Designing an antibody Fv against an AMP-binding enzyme C-terminal domain-containing protein

The target is an AMP-binding enzyme C-terminal domain-containing protein from Bilateria.

Target sequence: MFPDRKKDLVKLQFGEYVSLGKVESELKACPLVDNICVYADPTKDNCVAIVSPVQQNLEELASSLGKTDLRLEKLCLDDDISKAVLKMLINVGKKARLEKFEFPSRVHLTSERWTPESDLVTAAFKLKRKIIQNRYQEDINRMYS

Starting Fv, numbered sequentially along each chain: VH: QVQLVQSGAEVKKPGSSVKVSCKASGGTSSNLNISWVRQAPGQGLEWMGWINTMFGTTNYAQKFQGRVIITADESSNTAYMELNSLKSEDTAVYYCAKHEVMKDKDDPDRFVLVSNIWGQGTMVTVSS VL: DIVLTQTPLSLPVSLGDQASISCRSSQSLLNSNGNNHLHWYLQKPGQSPKLLIYKVSNRASGVPDRFSGSGSGTDFTLKISRVEAEDLGVYFCSQTGKNARTTFGAGTKLELK

The two are predicted to dock like this:
Amino acid sequence: MFPDRKKDLVKLQFGEYVSLGKVESELKACPLVDNICVYADPTKDNCVAIVSPVQQNLEELASSLGKTDLRLEKLCLDDDISKAVLKMLINVGKKARLEKFEFPSRVHLTSERWTPESDLVTAAFKLKRKIIQNRYQEDINRMYS
Amino acid sequence: QVQLVQSGAEVKKPGSSVKVSCKASGGTSSNLNISWVRQAPGQGLEWMGWINTMFGTTNYAQKFQGRVIITADESSNTAYMELNSLKSEDTAVYYCAKHEVMKDKDDPDRFVLVSNIWGQGTMVTVSS
Amino acid sequence: DIVLTQTPLSLPVSLGDQASISCRSSQSLLNSNGNNHLHWYLQKPGQSPKLLIYKVSNRASGVPDRFSGSGSGTDFTLKISRVEAEDLGVYFCSQTGKNARTTFGAGTKLELK
Repeated sequence: MFPDRKKDLVKLQFGEYVSLGKVESELKACPLVDNICVYADPTKDNCVAIVSPVQQNLEELASSLGKTDLRLEKLCLDDDISKAVLKMLINVGKKARLEKFEFPSRVHLTSERWTPESDLVTAAFKLKRKIIQNRYQEDINRMYS
Repeated sequence: QVQLVQSGAEVKKPGSSVKVSCKASGGTSSNLNISWVRQAPGQGLEWMGWINTMFGTTNYAQKFQGRVIITADESSNTAYMELNSLKSEDTAVYYCAKHEVMKDKDDPDRFVLVSNIWGQGTMVTVSS
Repeated sequence: DIVLTQTPLSLPVSLGDQASISCRSSQSLLNSNGNNHLHWYLQKPGQSPKLLIYKVSNRASGVPDRFSGSGSGTDFTLKISRVEAEDLGVYFCSQTGKNARTTFGAGTKLELK
């Protein structure tokens, strides 16, 4: 059992608890992830993820899909790239023995860097969840639609 | 700086197989993104295939399809190329080359992967 | 597969000469993003190939500015403004496609007269 802070636990629609910190910590083993924030809507049966990618690794993934000569912003908007990142997150989660409801059902890639200057993380590089949620609320809504 | 060190020269008989290793060191990434290229004596360069361990993907030149197997061991940062059913025409120096993301000088947001780091080569001689 | 044809196959020079090597592709290399994935390598005697120029005109790290590349579509050129002894060897053009699929030209040997 890895109890998180109460604000990092979310009870999903059918009673399952998601520990956001646990899922984020396990999925951060993915080589494409620089930073990850998991969001769980308590009215839904799944969670979603916002990923700030490791740029060089995302560029290698993109090249394998024939998507070169593109800026990071364009790579983050590409559906094929997002699907491939999600597949890799699921594989990492399977190795970590995450439960089905702990896998993100969708991923949003952001080209925004998460630094203390961006106000998305603290000086100790801890996630500012409310700020991240507000910043990416439209993308979260899209992932659940 | 990444360096690629290949296994030593081999002398093989026709019909046998060879497995050449390519160990990467000095990099910050555990991903192996390696092409294999050969050069027969006095001849040009011939691409054989490629592996990317981040995605578990391989791609082979049609000429070598069915005879070449490219694998990797991420724990040892080593790629392997195995060529089966050797013929005298397979006598060549075999190179591994690591692909790197290279940025445009005029637009650093654009990129390409290109073979920038090469191993020292492994001579494979096939003779009866 | 794409075929790259280099001319000349042998290029005798004197030190200080300008040299020009042509690479012609059987198909246009111009992609939908306006770029050509055409590269140049130099292989000195007894050595591995070394990347010289990538994406037509970008010099790799440590490559002197006497080397320049140009072209688009099917026709590409490598120029050396003043040949030095260290420039002698075999020059290969190369193109890269999806999943690292690669073709090389047959090579151009730059050698002393």

All structures and binding outcomes here are computer predictions, not measurements.

1. The candidate mutates heavy-chain V to L at position 101, light-chain H to N at 37 and light-chain K to P at 98. Predicted binding is improved over the start, and this becomes the reference, the design that further mutations build on. Heavy-chain L101 and light-chain P98 keep their predecessors' contacts with target E59 and G66, respectively. Light-chain 37 gives up a hydrogen bond to target D69, while light-chain N31 gains one to target T68. No single mutation can be credited.

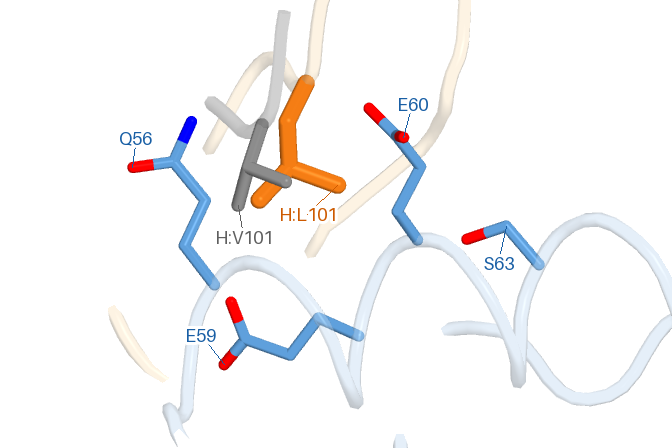
Heavy-chain V to L at 101 near target E59, with the old side chain gray, the new one orange and target residues blue. Each close-up shows one of several predicted models, with close polar atoms joined by dashes; the text counts only contacts that most of the models share.

2. Heavy-chain F to W at position 111 comes with light-chain N to D at 31 and P to E at 98. Predicted binding is essentially unchanged, so the reference stays. In CDR-H3, W111 keeps phenylalanine's contacts with target E59, T68 and D69 and also reaches A62 and S63. The larger ring may offset the hydrogen bonds lost at light-chain 31.

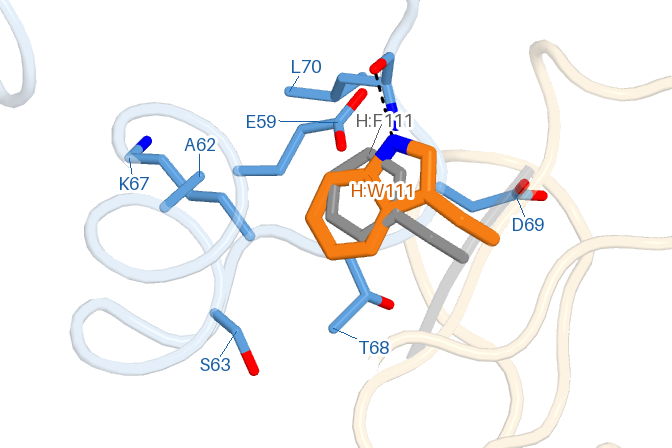
Heavy-chain F to W at 111 among target E59, A62, S63, T68 and D69.

3. Heavy-chain N to L at position 33 and L to I at 101, with light-chain N to E at 33, are predicted to impair binding. Light-chain 33 loses its hydrogen bond to the target T68 backbone and places a carboxylate beside target D69, which may be repulsive. Heavy-chain I101 adds contact with target E60, but heavy-chain F55 and L113 lose theirs.

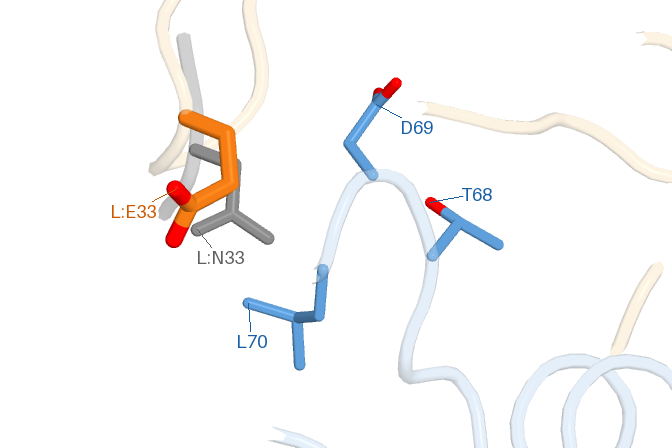
Light-chain N to E at 33 beside target T68, D69 and L70.

4. The mutations are heavy-chain R to Q at position 110 and F to Y at 111, plus light-chain P to Y at 98. Predicted binding is greatly reduced. Heavy-chain 110 makes little contact either way, but Y111 leaves target E59, T68 and D69 and rests on L70. Light-chain 98 shifts from target G66 to L65. Displacement of the ring at heavy-chain 111 is a plausible cause.

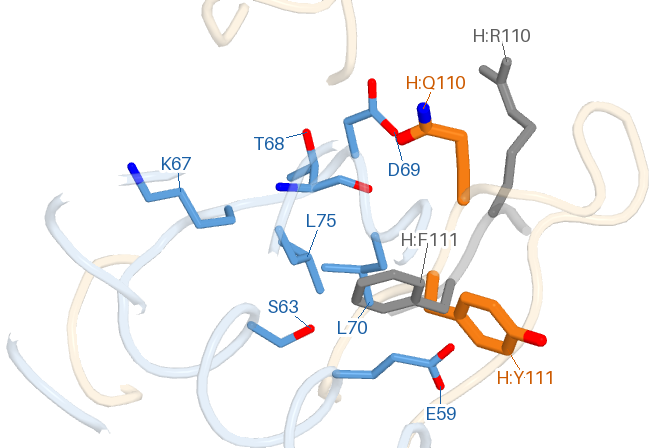
Heavy-chain F to Y at 111 and R to Q at 110 near target E59, D69 and L70.

5. With heavy-chain F to L at position 111 and light-chain P to Y at 98, the candidate comes out far behind in the prediction. Heavy-chain L111 contacts only target L70 and loses the backbone hydrogen bond to target D69. Leucine may be a poor substitute for a flat ring, although the light-chain mutation, shared with candidate 4, could also contribute.

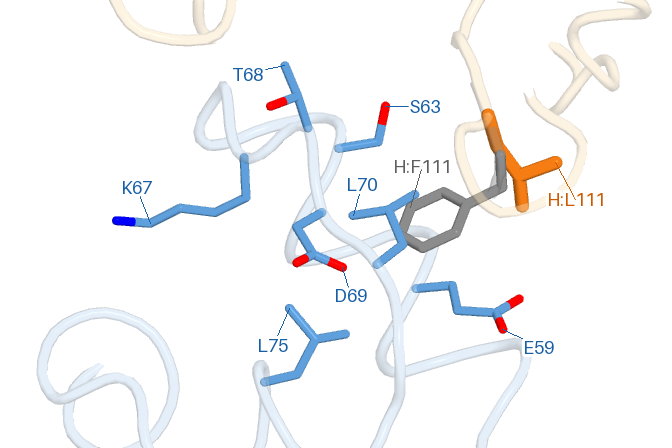
Heavy-chain F to L at 111 near target E59, T68, D69 and L70.

6. Two heavy-chain mutations, N to Y at position 52 and F to L at 111, are expected to reduce affinity sharply. In the reference, heavy-chain N52 only grazes target E60, while F111 bridges target E59 and the T68–D69 loop. The candidate cannot be placed reliably on the target, so its contacts offer no explanation.

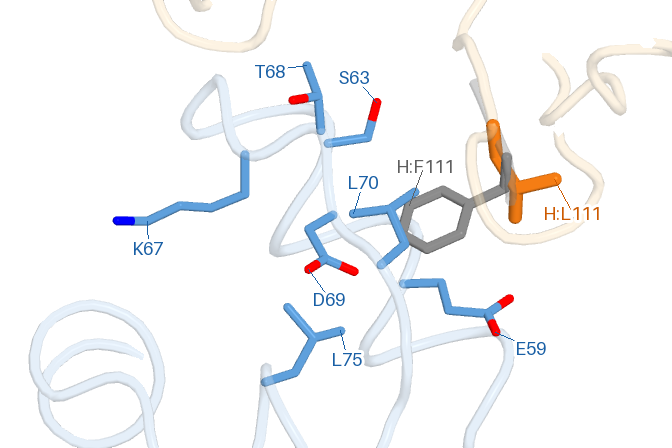
Heavy-chain F to L at 111 with target E59, T68, D69 and L75.

7. Heavy-chain F to R at position 55 and L to I at 113 join light-chain N to D at 31. The set is predicted to be very harmful. The modelled binding orientation is uncertain, leaving only the old contacts as a guide. In CDR-H2, F55 lies against target E60, L61 and M88, a partly hydrophobic patch that probably suits a charged arginine poorly.

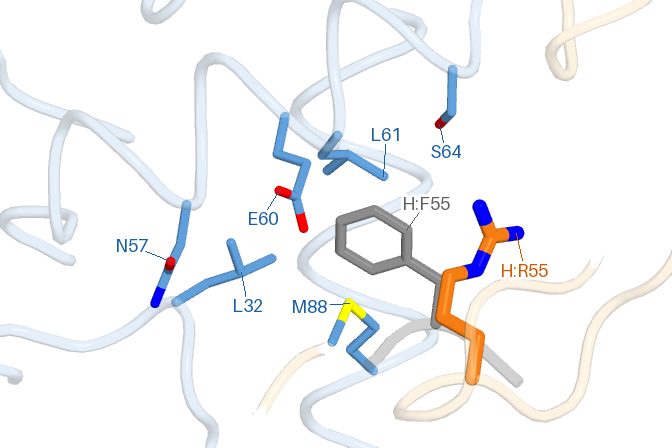
Heavy-chain F to R at 55, overlaid on the reference pose, near target E60, L61 and M88.

8. Heavy-chain K to Y at position 103 and light-chain N to Y at 33 are expected to enhance affinity, and both enter the reference. Heavy-chain Y103 replaces a salt bridge to target E59 with a hydrogen bond and packing. Light-chain Y33 keeps contact with target L70 while giving up T68 and D69. Tyrosine offers a hydroxyl for a carboxylate and a ring for nonpolar surfaces, so either site could supply the gain.

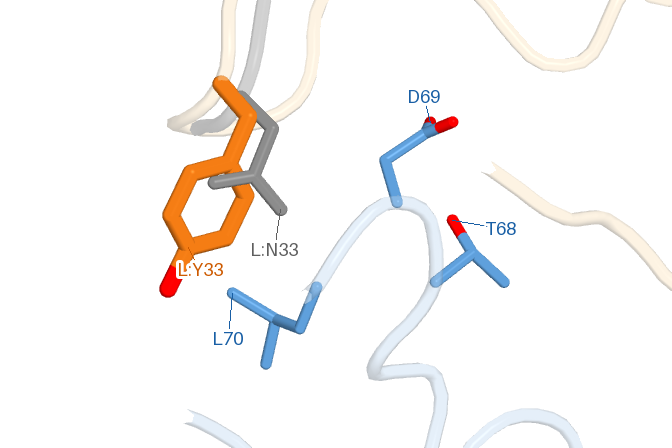
Light-chain N to Y at 33 beside target T68, D69 and L70.

9. The candidate carries heavy-chain L to A at position 101 and L to E at 113, with light-chain Y to N at 33. Predicted binding is much reduced. Heavy-chain L101 covers target Q56 and E59, whereas alanine scarcely reaches E59. Heavy-chain E113 still meets target E60 and S63, and light-chain N33 still meets target L70. Lost nonpolar bulk and an acid near target E60 are both possible costs.

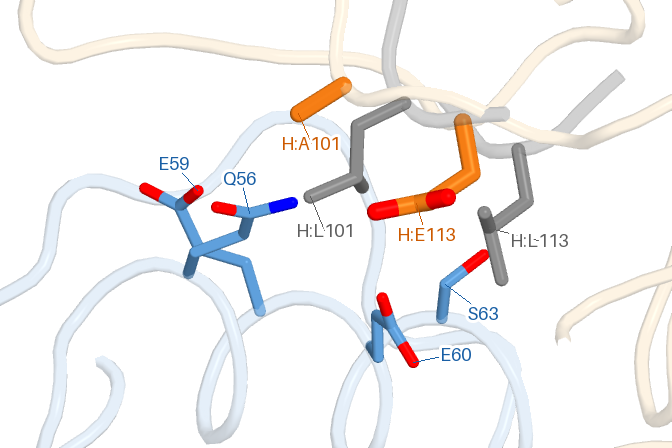
Heavy-chain L to E at 113 and L to A at 101 along target Q56, E59, E60 and S63.

10. Mutating heavy-chain F to G at position 55 and R to L at 110 is predicted to impair binding severely. Glycine has no side chain to replace the ring against target E60, L61, S64 and M88. Heavy-chain L110 still touches target D69 but loses arginine's hydrogen bond to its backbone. As in candidate 7, the result suggests that the hydrophobic patch needs covering.

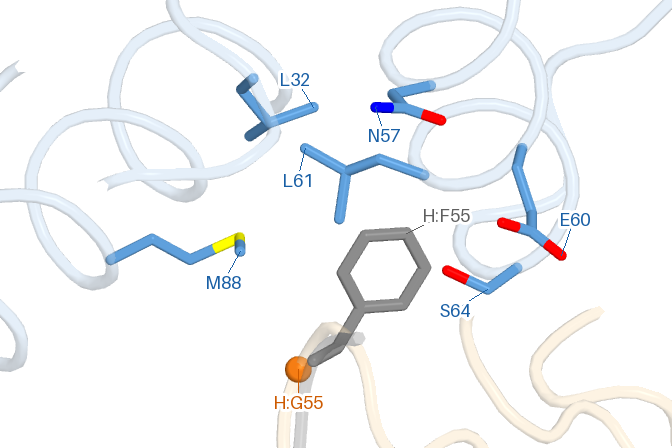
Heavy-chain F to G at 55 near target E60, L61, S64 and M88.

11. Heavy-chain Y to N at position 103 is paired with F to L at 111, and the pair falls far behind in the prediction. Both original rings lie against target E59, with heavy-chain F111 also meeting target T68, L70 and L75. No dependable complex emerges, so the new contacts are unknown.

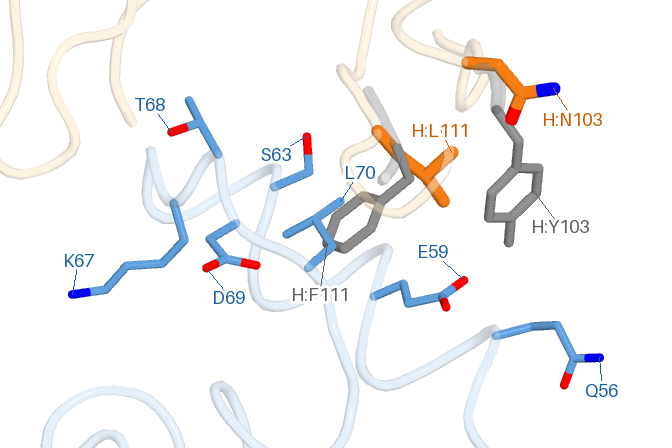
Heavy-chain F to L at 111 and Y to N at 103 with target E59, T68 and L70.

12. Heavy-chain L to I at position 101 and Y to W at 103 are predicted to be strongly harmful. Isoleucine keeps target Q56 and E59 and adds E60, but tryptophan loses tyrosine's hydrogen bond and most of its contact with E59. Heavy-chain N33 and N52 also lose their hydrogen bonds to target E60. Even conservative mutations can apparently disturb the polar contacts along this helix.

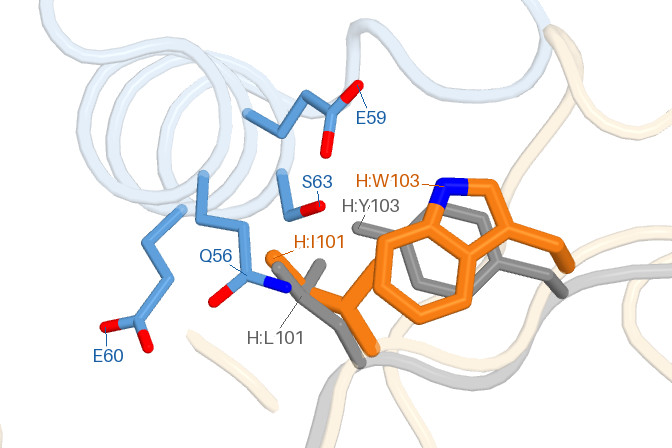
Heavy-chain L to I at 101 and Y to W at 103 beside target Q56, E59 and E60.

13. This candidate combines heavy-chain Y to H at position 103 and D to W at 107 with light-chain N to T at 37. Predicted binding is reduced. Histidine keeps the hydrogen bond to target E59 without the packing, tryptophan forfeits a salt bridge to target R71, and threonine loses a hydrogen bond to target T68. Any of these losses could matter.

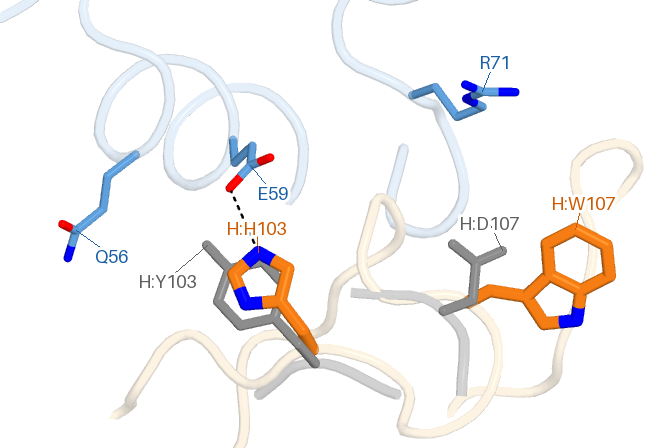
Heavy-chain Y to H at 103 and D to W at 107 with target Q56, E59 and R71.

14. Heavy-chain N to S at position 31 and L to D at 113 are predicted to be harmless, but are not kept. Serine drops a hydrogen bond to target E60. Aspartate gives up packing against target E60 and S63 and brings a like charge near E60. The contacts do not explain this tolerance, which cautions against blaming charge alone in candidate 9.

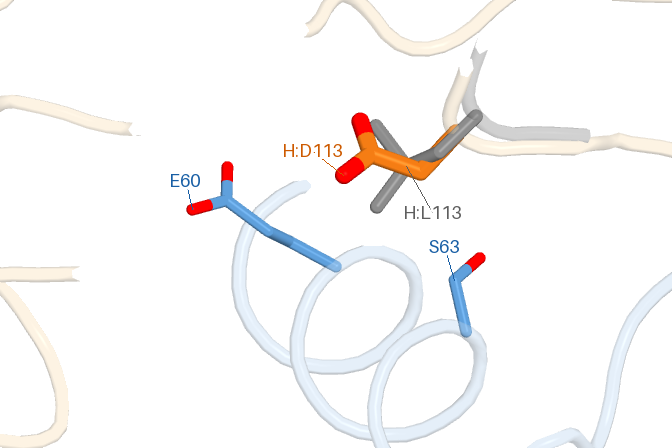
Heavy-chain L to D at 113 beside target E60 and S63.

15. Three heavy-chain mutations, N to P at position 31, D to Y at 109 and F to I at 111, are expected to reduce affinity substantially. Proline loses the hydrogen bond to target E60, and tyrosine touches target R71 without aspartate's salt bridge. Isoleucine keeps target E59 and L70 but loses T68, L75 and the backbone pairing with D69, again suggesting that an aliphatic side chain fits poorly here.

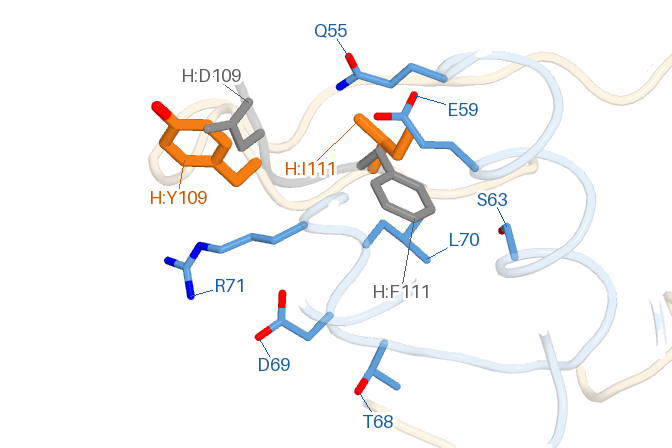
Heavy-chain F to I at 111 and D to Y at 109 near target E59, L70 and R71.

16. Heavy-chain L to V at position 101 and F to Y at 111 accompany light-chain Y to D at 33. The candidate comes out far behind in the prediction. Valine shifts from target Q56 and E59 to E60, and heavy-chain Y111 loses target L70, L75 and the backbone pairing with D69. Light-chain 33 trades contact with target L70 for a probably repulsive approach to D69.

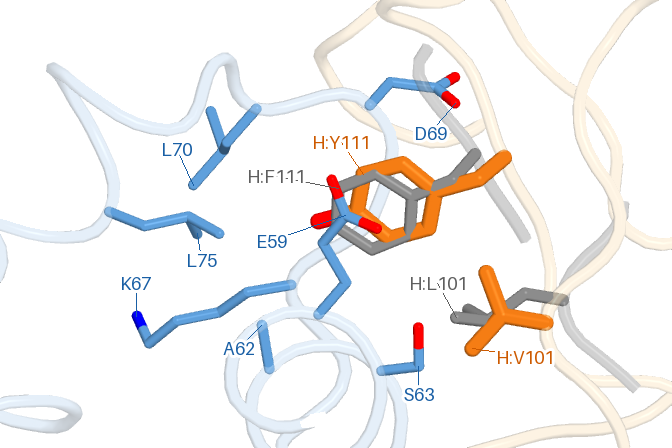
Heavy-chain F to Y at 111 and L to V at 101 near target E59, D69, L70 and L75.

17. Heavy-chain N to Y at position 31 and G to E at 56, with light-chain N to I at 35, are predicted to improve binding, and all enter the reference. Heavy-chain Y31 exchanges a hydrogen bond to target E60 for packing against target P31. Heavy-chain E56 forms a salt bridge with target K95, where glycine made no lasting contact. Light-chain I35 lies against target D69, as asparagine did. The wider footprint may explain the gain, though the mutations are not tested separately.

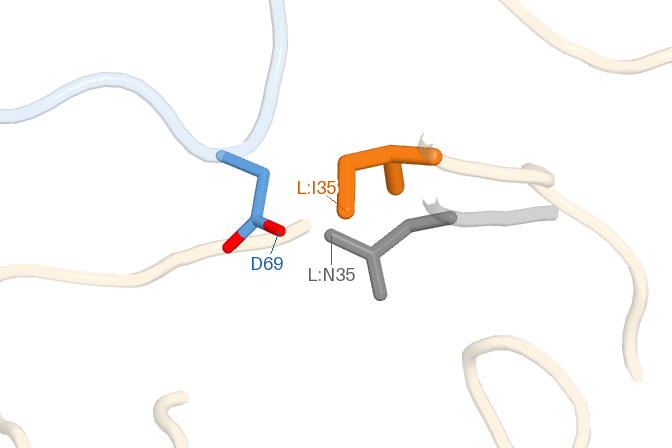
Light-chain N to I at 35 beside target D69.

Candidate 17 is the best design overall, combining the mutations of candidates 1, 8 and 17. Its predicted binding is greatly improved over the start, and its interface is modelled with confidence.

Final Fv: VH: QVQLVQSGAEVKKPGSSVKVSCKASGGTSSYLNISWVRQAPGQGLEWMGWINTMFETTNYAQKFQGRVIITADESSNTAYMELNSLKSEDTAVYYCAKHELMYDKDDPDRFVLVSNIWGQGTMVTVSS VL: DIVLTQTPLSLPVSLGDQASISCRSSQSLLNSYGINNLHWYLQKPGQSPKLLIYKVSNRASGVPDRFSGSGSGTDFTLKISRVEAEDLGVYFCSQTGPNARTTFGAGTKLELK

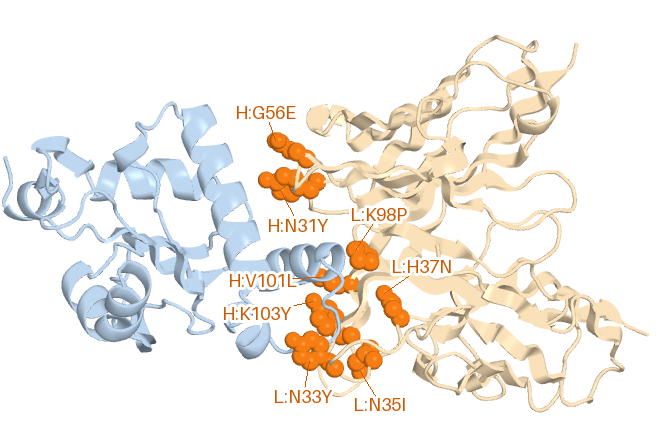
The final complex, with the target pale blue, the binder pale orange and side chains that differ from the start as orange spheres.

The predictions favor a binder that spans the target's E59–E60 helix and T68–R71 loop, though every positional preference is inferred from grouped mutations. Two heavy-chain phenylalanines appear to carry the interface: F111 bridges helix and loop, and F55 covers target L61 and M88. At heavy-chain 111, tryptophan is the only replacement seen without a large predicted loss.

Around these rings, the favored heavy chain offers L101 and Y103 to target E59, hydrogen-bonding N33 and N52 to target E60, and Y31 to target P31. Its acids are best placed opposite basic residues, D107 and D109 at target R71 and E56 at target K95. The favored light chain has Y33 against target L70, I35 and K55 at target D69, and P98 against target L65.

The predictions argue against leucine, isoleucine or tyrosine at heavy-chain 111, glycine or arginine at heavy-chain 55, smaller or beta-branched residues at heavy-chain 101, replacing heavy-chain Y103, and acids at light-chain 33, next to target D69.